# Nanobody changes against a PadR domain protein

The target was the transcription regulator PadR N-terminal domain-containing protein.

Target sequence: MNTLSYGLLGLLARRESSGYDLMLRIQPFWQAKHSQIYPLLSSMEEKQLLSSHWVQQSDKPDKKIYAITEKGMQKLREWMYQPIAPAVTKDELSLRTFCLWLTEIGIAVDIFEDRRIGYLEKKRYYEQILEGIPEDTREIGSKAFSNYVLATKGLMMAETELKWCDWVLELLRRQQHTTASKHGRTNFETLS

Starting nanobody, numbered sequentially: QVQLVESGGGVVQPGRSLRLSCAASGFFFSIPVMGWYRQAPGKQRELVARIDSVEGTINYADSVKGRFTISRDNSKNTMYLQMNSLKPEDTAVYYCAAKAPWLLDGVEEYWGQGTQVTVSS

This is the structural model for those sequences.
């Protein structure tokens, strides 16, 4: 079984779900397509790690709901003892930052101002999740524990990203102010 | 807070066009599913058009195929509905809807307040 399979089992251990909703639920953690997910669900059902049943809908086709089995739960518990692979990340902003020396300072400011807005929205998103997690459900053994830990990570990362953006913007704006002051003074003296 | 705001509704004559817009705010990520629904007086709310970025599909109600076009600008979390060759039966309140995960515990649906489209002589 691959990591995506265990991720899908992990979500089903929290609550049963349709394959479509499961596909949406996994996206923030593991980008995967329909063609990757449904064969894994089928394979895990054949291995009796999960089961399914149909739920009738009044104006829609019947909906297939997957649920984890006790065998699936045991497989998931065993997986928790396995080593965790290193993360792989891709960050276009870091690559654009390699190239800032090739651009105008005003463009650099615009890039970081735009990204800062996104990080502020990320901070607010995780703040909102944390506000909805009761204090008394933040213990290990509660399903809410995982939400608390993951949302806290998301908030801490957003705060760090904002701090970095603000630091870069401060650096750029000091240089932009100096450049604009020299350029504007030169233009004023030339025109007058 | 998460908010969906529709605009572009109005009163038009049959055969004319309108373009609806839906601006989504409060998301730092591209919303995986967005769509338009409509509700005519005395009728149930029905799907008009939907973009599903996870499946890579666009779906239209049969009654609007070939006349309506849904599109989106992911950089702005903005969705559009171009409505051509409008008919009186298209008269309805049009709602923007979004479907997005909420961390580990499921999928949330979000709805706008709606915008009125009236097609009459």
């Amino acid at each position: 079984m691959n990591t995506l399979s265990y991720g899908l089992l992990g979500l089903l251990a929290r609550r049963e779900s349709s394959g479509y909703d499961l596909m949406l639920r996994i996206q923030p953690f593991w980008q995967a397509k329909h063609s990757q997910i449904y064969p894994l669900l089928s394979s895990m059902e054949e291995k009796q790690l999960l089961s399914s049943h149909w739920v009738q809908q009044s104006d829609k086709p019947d909906k297939k709901i997957y649920a984890i089995t006790e065998k699936g739960m045991q497989k998931l518990r065993e997986w928790m003892y396995q080593p965790i692979a290193p993360a792989v990340t891709k960050d276009e902003l870091s690559l654009r930052t390699f190239c800032l020396w090739l651009t105008e300072i005003g463009i650099a400011v615009d890039i970081f101002e735009d990204r800062r807005i996104g990080y502020l929205e990320k901070k607010r998103y995780y703040e909102q999740i944390l506000e909805g997690i009761p204090e008394d459900t933040r213990e290990i053994g509660s399903k809410a524990f995982s939400n608390y830990v993951l949302a806290t990570k998301g908030l801490m990362m957003a705060e760090t990203e904002l701090k970095w953006c603000d630091w870069v913007l401060e650096l750029l704006r000091r240089q932009q102010h100096t450049t604009a002051s020299k350029h504007g003074r030169t233009n004023f003296e030339t025109l007058s | 807070q998460v908010q969906l705001v529709e605009s572009g509704g109005g009163v038009v004559q049959p055969g004319r066009s309108l373009r609806l817009s839906c601006a989504a705010s409060g998301f730092f990520f591209s919303i995986p599913v967005m769509g338009w629904y409509r509700q005519a007086p005395g009728k149930q709310r029905e799907l008009v058009a939907r973009i599903d970025s996870v499946e890579g599909t666009i779906n239209y109600a049969d009654s609007v195929k070939g006349r309506f076009t849904i599109s989106r600008d992911n950089s702005k979390n903005t969705m559009y509905l171009q409505m051509n060759s409008l008919k009186p039966e298209d008269t309805a309140v049009y709602y923007c809807a979004a479907k997005a995960p909420w961390l580990l515990d499921g999928v949330e649906e979000y709805w706008g307040q709606g915008t009125q489209v009236t097609v009459s002589s």

Nothing was measured experimentally; all structures and binding effects were computational predictions.

1. The first mutant changed D to T at position 52 and L to Q at position 104 of the starting nanobody, the initial parent. D52 had hydrogen-bonded to target Y20, and L104 had rested against target R14, F29, S146, N147 and L150. The pair seemed to hurt predicted binding and was dropped. T52 made no steady contact and Q104 kept only N147, so either loss could have been responsible.

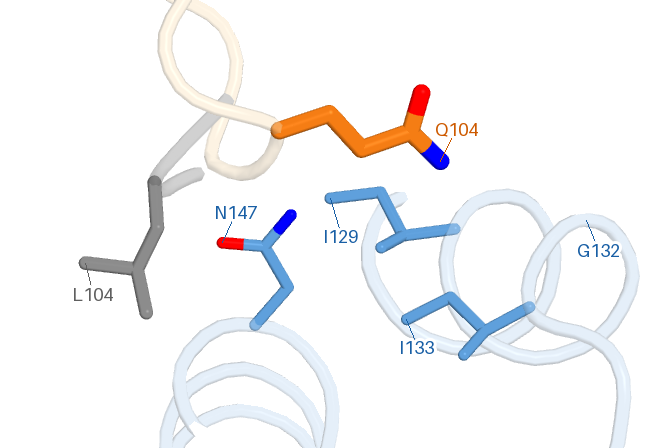
L to Q at position 104 near target I129, I133 and N147, with the parent laid onto the new pose (old side chain gray, new orange, target residues blue). Here and below, any dashes link polar atoms that lie close in one sampled model; the text goes by what most predictions agree on, which may be fewer bonds.

2. Changing F to L at position 27 replaced a ring that only grazed target E121. The mutant was predicted to grip about as firmly as the parent, which was retained. L27 lay against target Y125, and the ring had probably contributed little in this pose.

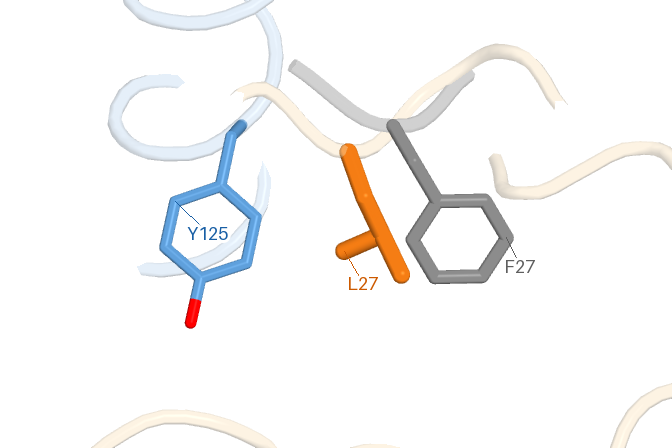
F to L at position 27, with target Y125.

3. This mutant carried L to I at position 103, where leucine had touched target F29, I129 and N147. Predicted binding was preserved, and the parent stayed. I103 met target P28, Y125, Y126 and I129, suggesting that this largely nonpolar patch accepted either shape.

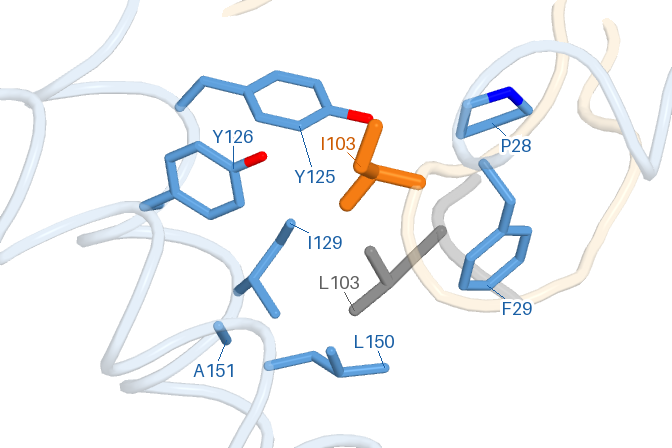
L to I at position 103, among target P28, Y125, Y126 and I129.

4. Three changes came together: L to P at position 104, D to E at position 105 and G to P at position 106. L104 had sat against target F29, L150 and their neighbours, D105 had formed a salt bridge with target R14, and G106 had brushed target R15 and R25. The mutant showed a loss of predicted affinity and was discarded. E105 paired with both R14 and R25, but P104 touched only target N147. Lost leucine packing or a stiffened loop may have outweighed the added salt bridge.

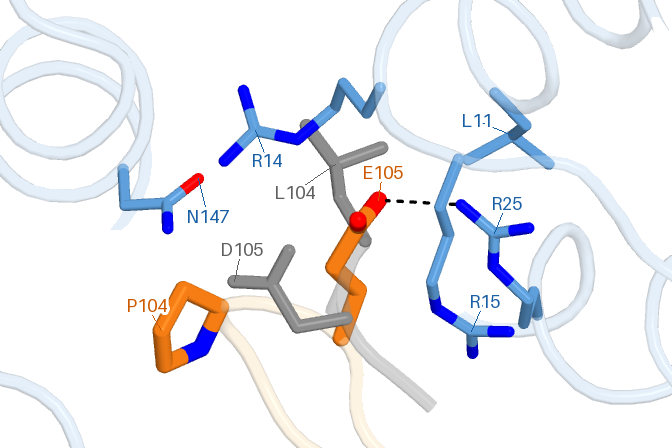
L to P at position 104 and D to E at position 105 near target R14, R25 and N147, with the parent overlaid.

5. The change of F to L at position 28 removed a ring lying against target E121, K122, Y125 and Y126. It seemed to hurt modelled binding and was not kept. L28 held all of these except E121, so the broader ring probably covered this stretch of helix better.

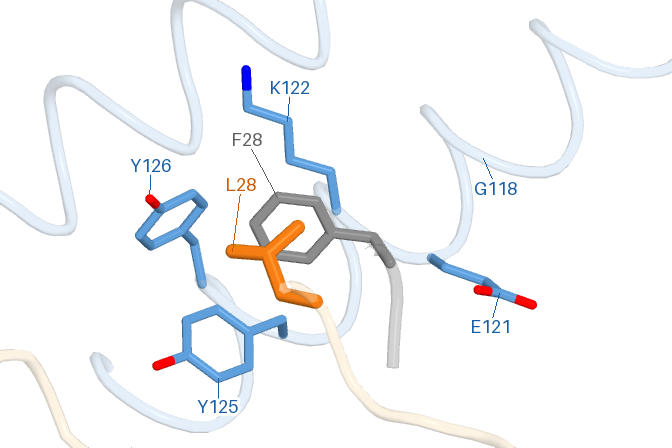
F to L at position 28, with target E121, K122, Y125 and Y126.

6. This mutant combined D to V at position 52, W to H at position 102 and V to E at position 107. On the target, D52 had contacted Y20; W102, Y125, Q128 and I129; and V107, D21 and L24. The predicted grip was less firm, and the parent stayed. The pose shifted, V52 lacked the hydrogen bond to Y20, H102 kept only Y125, and E107 had no stable partner. Repulsion between E107 and target D21 may have contributed.

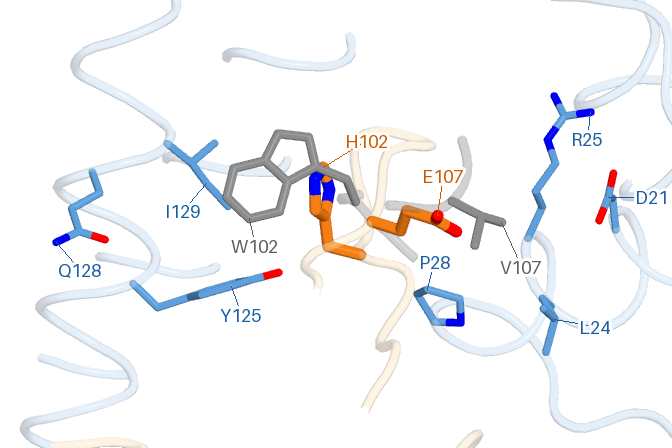
W to H at position 102 and V to E at position 107, with target D21, L24 and Y125.

7. The change of V to L at position 107 lengthened a side chain touching target D21 and L24. Predicted binding was enhanced, and this mutant became the parent. L107 kept both contacts and added target R25, while binder E55 gained a hydrogen bond to the backbone of target H34. The extra nonpolar reach probably fitted this helix face better.

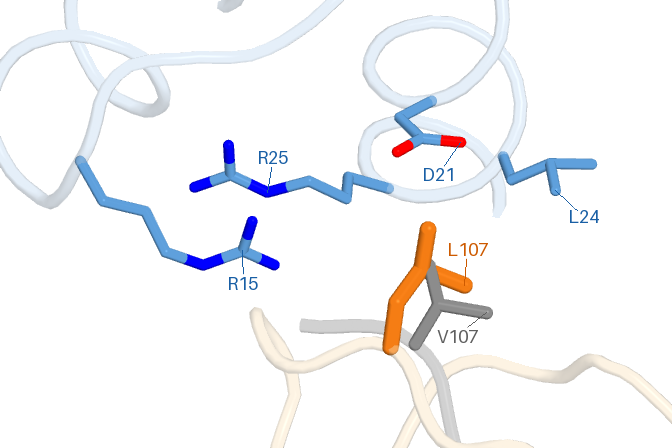
V to L at position 107, with target D21, L24 and R25.

8. Next came W to F at position 102, L to I at position 104 and D to Y at position 105. In the parent, W102 had touched target Y125 and Q128, L104 target N147 and L150, and D105 had paired with target R14. Computed affinity was essentially unchanged, and the parent remained. F102 only skimmed Y125, I104 met target F29, Y126, L150 and A151, and Y105 hydrogen-bonded to R14 and N147. These contacts may have offset the lost salt bridge and tryptophan packing.

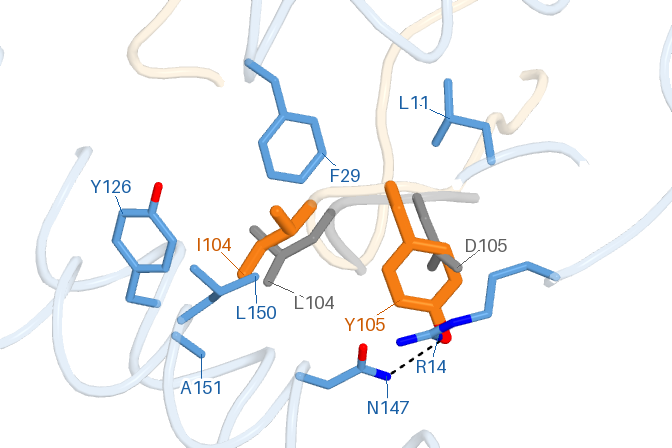
L to I at position 104 and D to Y at position 105, with target R14, F29, N147 and L150.

9. This mutant carried P to L at position 32, D to E at position 105 and G to K at position 106. P32 had grazed target L24, D105 had paired with target R14, and G106 had grazed target R15. The set seemed to help predicted binding and was carried forward. L32 settled against target L24 and Q27, E105 formed salt bridges with both R14 and R15, and K106 made little contact. Better packing and the longer acid were both plausible causes, though neither was tested alone.

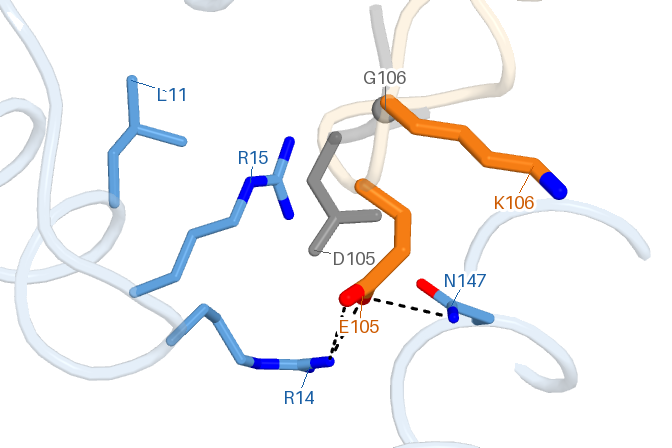
D to E at position 105 and G to K at position 106, with target R14, R15 and N147.

10. The changes were L to I at position 104 and L to K at position 107. L104 had nestled against target L11, I26 and F29, and L107 against target L24. The mutant was predicted to grip far less firmly and was dropped. No reliable pose emerged to explain this. Since mutant 8 had tolerated I104, albeit in another setting, a charge beside L24 was the likelier cause.

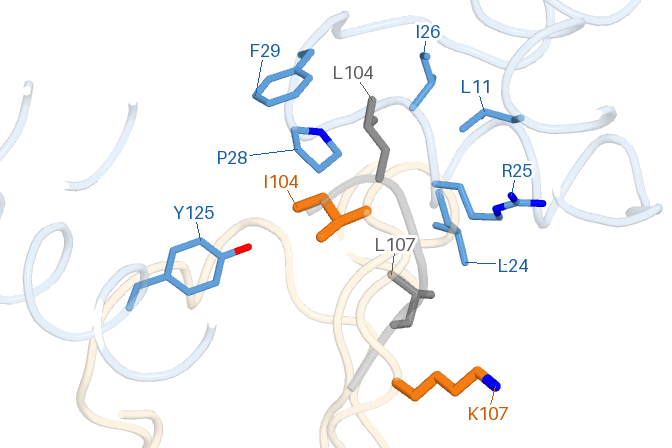
L to I at position 104 and L to K at position 107, laid onto the parent's pose near target L11, L24 and F29.

11. Changing I to M at position 31 and G to D at position 56 altered two residues without steady target contacts. Predicted binding was enhanced, making this the new parent. M31 still had no partner, whereas D56 formed a salt bridge with target K33. Binder F27 also moved onto target R124, Y125 and Q128 as binder F28 withdrew. The charge pair may have helped, but an indirect effect of M31 could not be excluded.

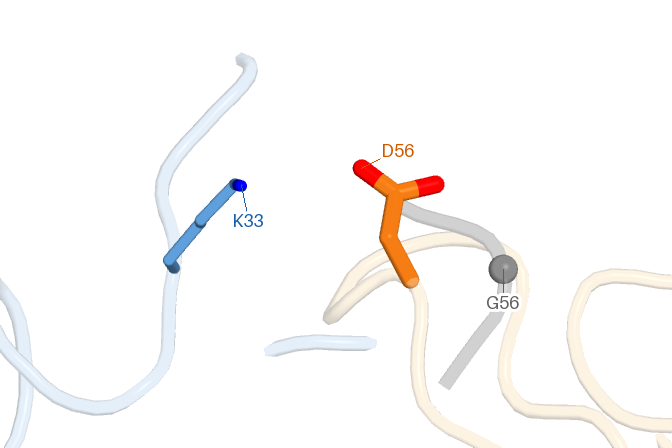
G to D at position 56 near target K33, with the parent overlaid.

12. This mutant combined F to V at position 27, D to V at position 52 and E to D at position 105. On the target, F27 had covered R124, Y125 and Q128, D52 had hydrogen-bonded to Y20, and E105 had paired with R14 and R15. It showed a large loss of predicted affinity and was rejected. V27 kept only Y125, V52 scarcely reached Y20, and D105 lost the R15 salt bridge. Weakening three sites at once probably added up.

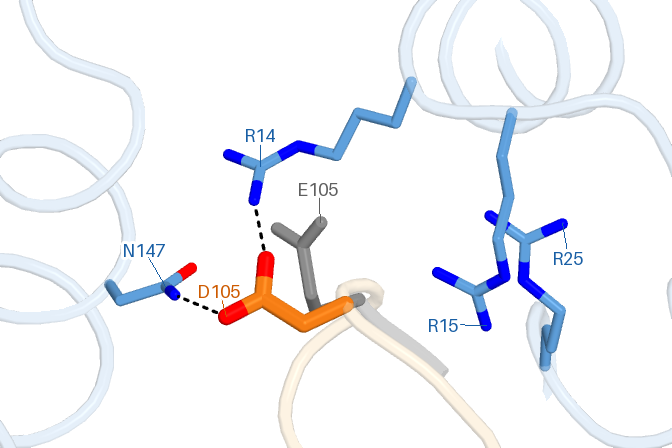
E to D at position 105, with target R14, R15, R25 and N147.

13. Here G to F at position 26 accompanied F to S at position 27. G26 had brushed target E121, and F27 had lain across target R124, Y125 and Q128. The pair seemed to hurt modelled binding badly, so the parent stayed. F26 took over R124 and Q128, and S27 hydrogen-bonded to E121. Neither lay against Y125, which may have mattered.

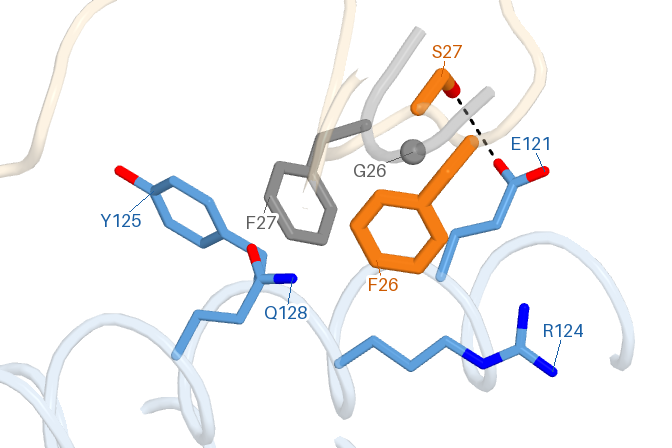
G to F at position 26 and F to S at position 27, with target E121, R124, Y125 and Q128.

14. The changes were F to Y at position 27, F to L at position 28 and V to L at position 54. F27 had covered target R124, Y125 and Q128, F28 had only grazed target E121, and V54 had touched target M23 and Q27. The predicted grip was far weaker, and the mutant was discarded. It could not be placed reliably on the target, so contacts offered no explanation.

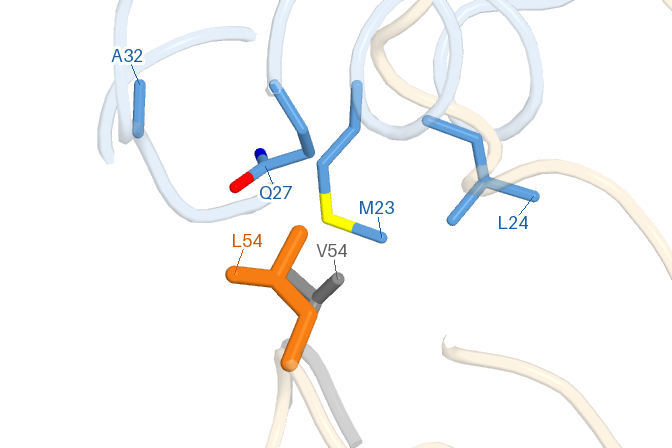
V to L at position 54, laid onto the parent's pose near target M23, L24 and Q27.

15. This mutant carried F to W at position 27 and V to I at position 33. F27 had contacted target R124, Y125 and Q128, and V33 target Y20 and L24. Predicted binding was preserved, and the parent was kept. W27 retained only Y125 and I33 only L24, while binder R50 gained a hydrogen bond to Y20. A large nonpolar group against Y125 may have been enough at position 27.

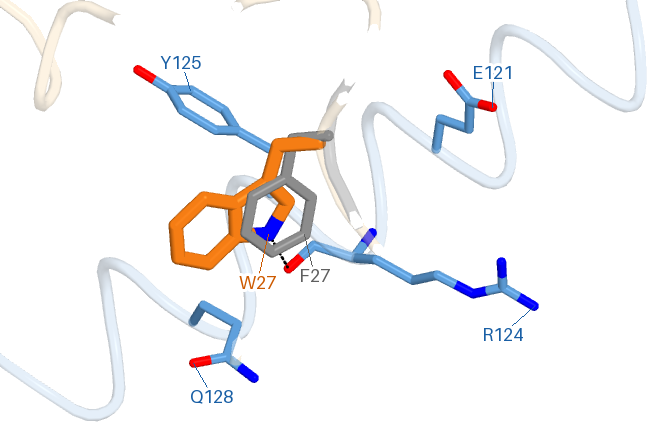
F to W at position 27, with target R124, Y125 and Q128.

16. Next came L to P at position 32, K to I at position 99 and E to D at position 105. L32 had touched target L24 and Q27, K99 had paired with target D21, and E105 with target R14 and R15. Computed affinity fell sharply, and the parent remained. P32 and I99 hardly reached L24, D105 paired with target R14 and R25, and binder F28 replaced F27 against target Y125. Lost packing and the missing D21 salt bridge were possible causes.

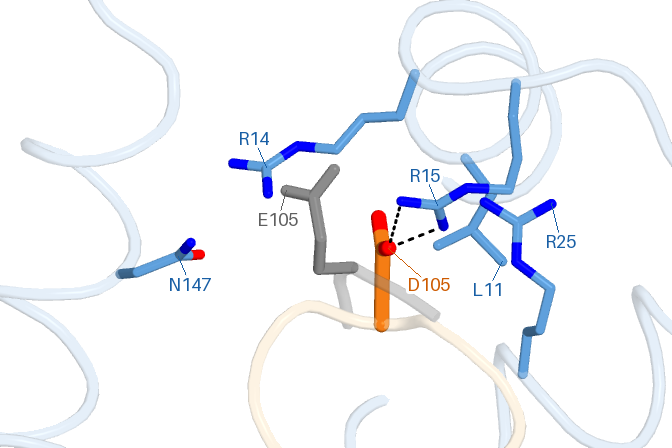
E to D at position 105, with target L11, R14, R15 and R25.

17. This mutant changed D to E at position 52 and L to S at position 104. D52 had hydrogen-bonded to target Y20, and L104 had sat against target L11, I26 and F29. The pair seemed to hurt predicted binding severely and was dropped. E52 kept the Y20 contacts, whereas S104 merely brushed target N147, pointing to lost hydrophobic packing as the likelier cause.

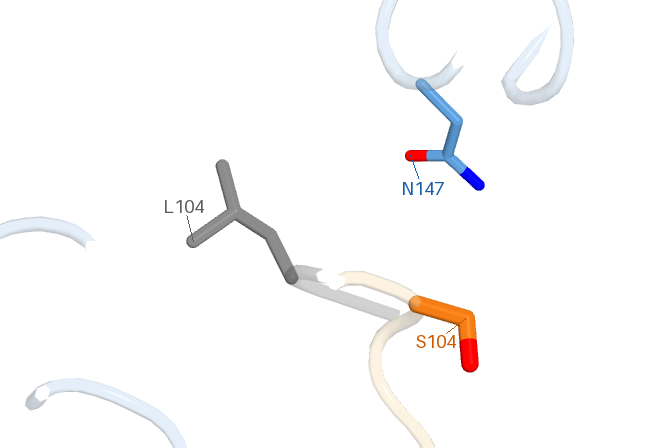
L to S at position 104 near target N147, with the parent overlaid.

The best design was mutant 11, predicted to bind far better than the starting nanobody. It differed from the start by carrying M31, L32, D56, E105, K106 and L107.

Final sequence: QVQLVESGGGVVQPGRSLRLSCAASGFFFSMLVMGWYRQAPGKQRELVARIDSVEDTINYADSVKGRFTISRDNSKNTMYLQMNSLKPEDTAVYYCAAKAPWLLEKLEEYWGQGTQVTVSS

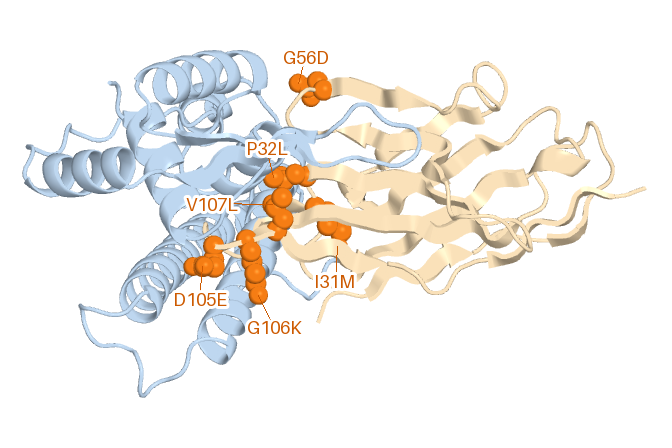
The final complex, with the target pale blue, the binder pale orange and side chains that differ from the start as orange spheres.

The predictions favored a binder whose CDR3 loop carried bulky aliphatic side chains: leucine or isoleucine at 103 and 104, around target F29, I129 and L150, and leucine at 107 against target D21, L24 and R25. Only L107 improved predicted binding as a single change. Binder L32 added packing on target L24, while phenylalanine or tryptophan at 27 covered target Y125. In the starting pose, binder F28 did that job and was preferred over leucine.

Around this core, the favored design matched polar partners: binder E105 with target R14 and R15, binder D56 with target K33, binder K99 with target D21, and binder D52 with target Y20. The predictions disfavored mutants with a polar residue or proline at 104, either charge at 107, valine or serine at 27, or threonine or valine at 52, although each of these was tried only alongside other changes.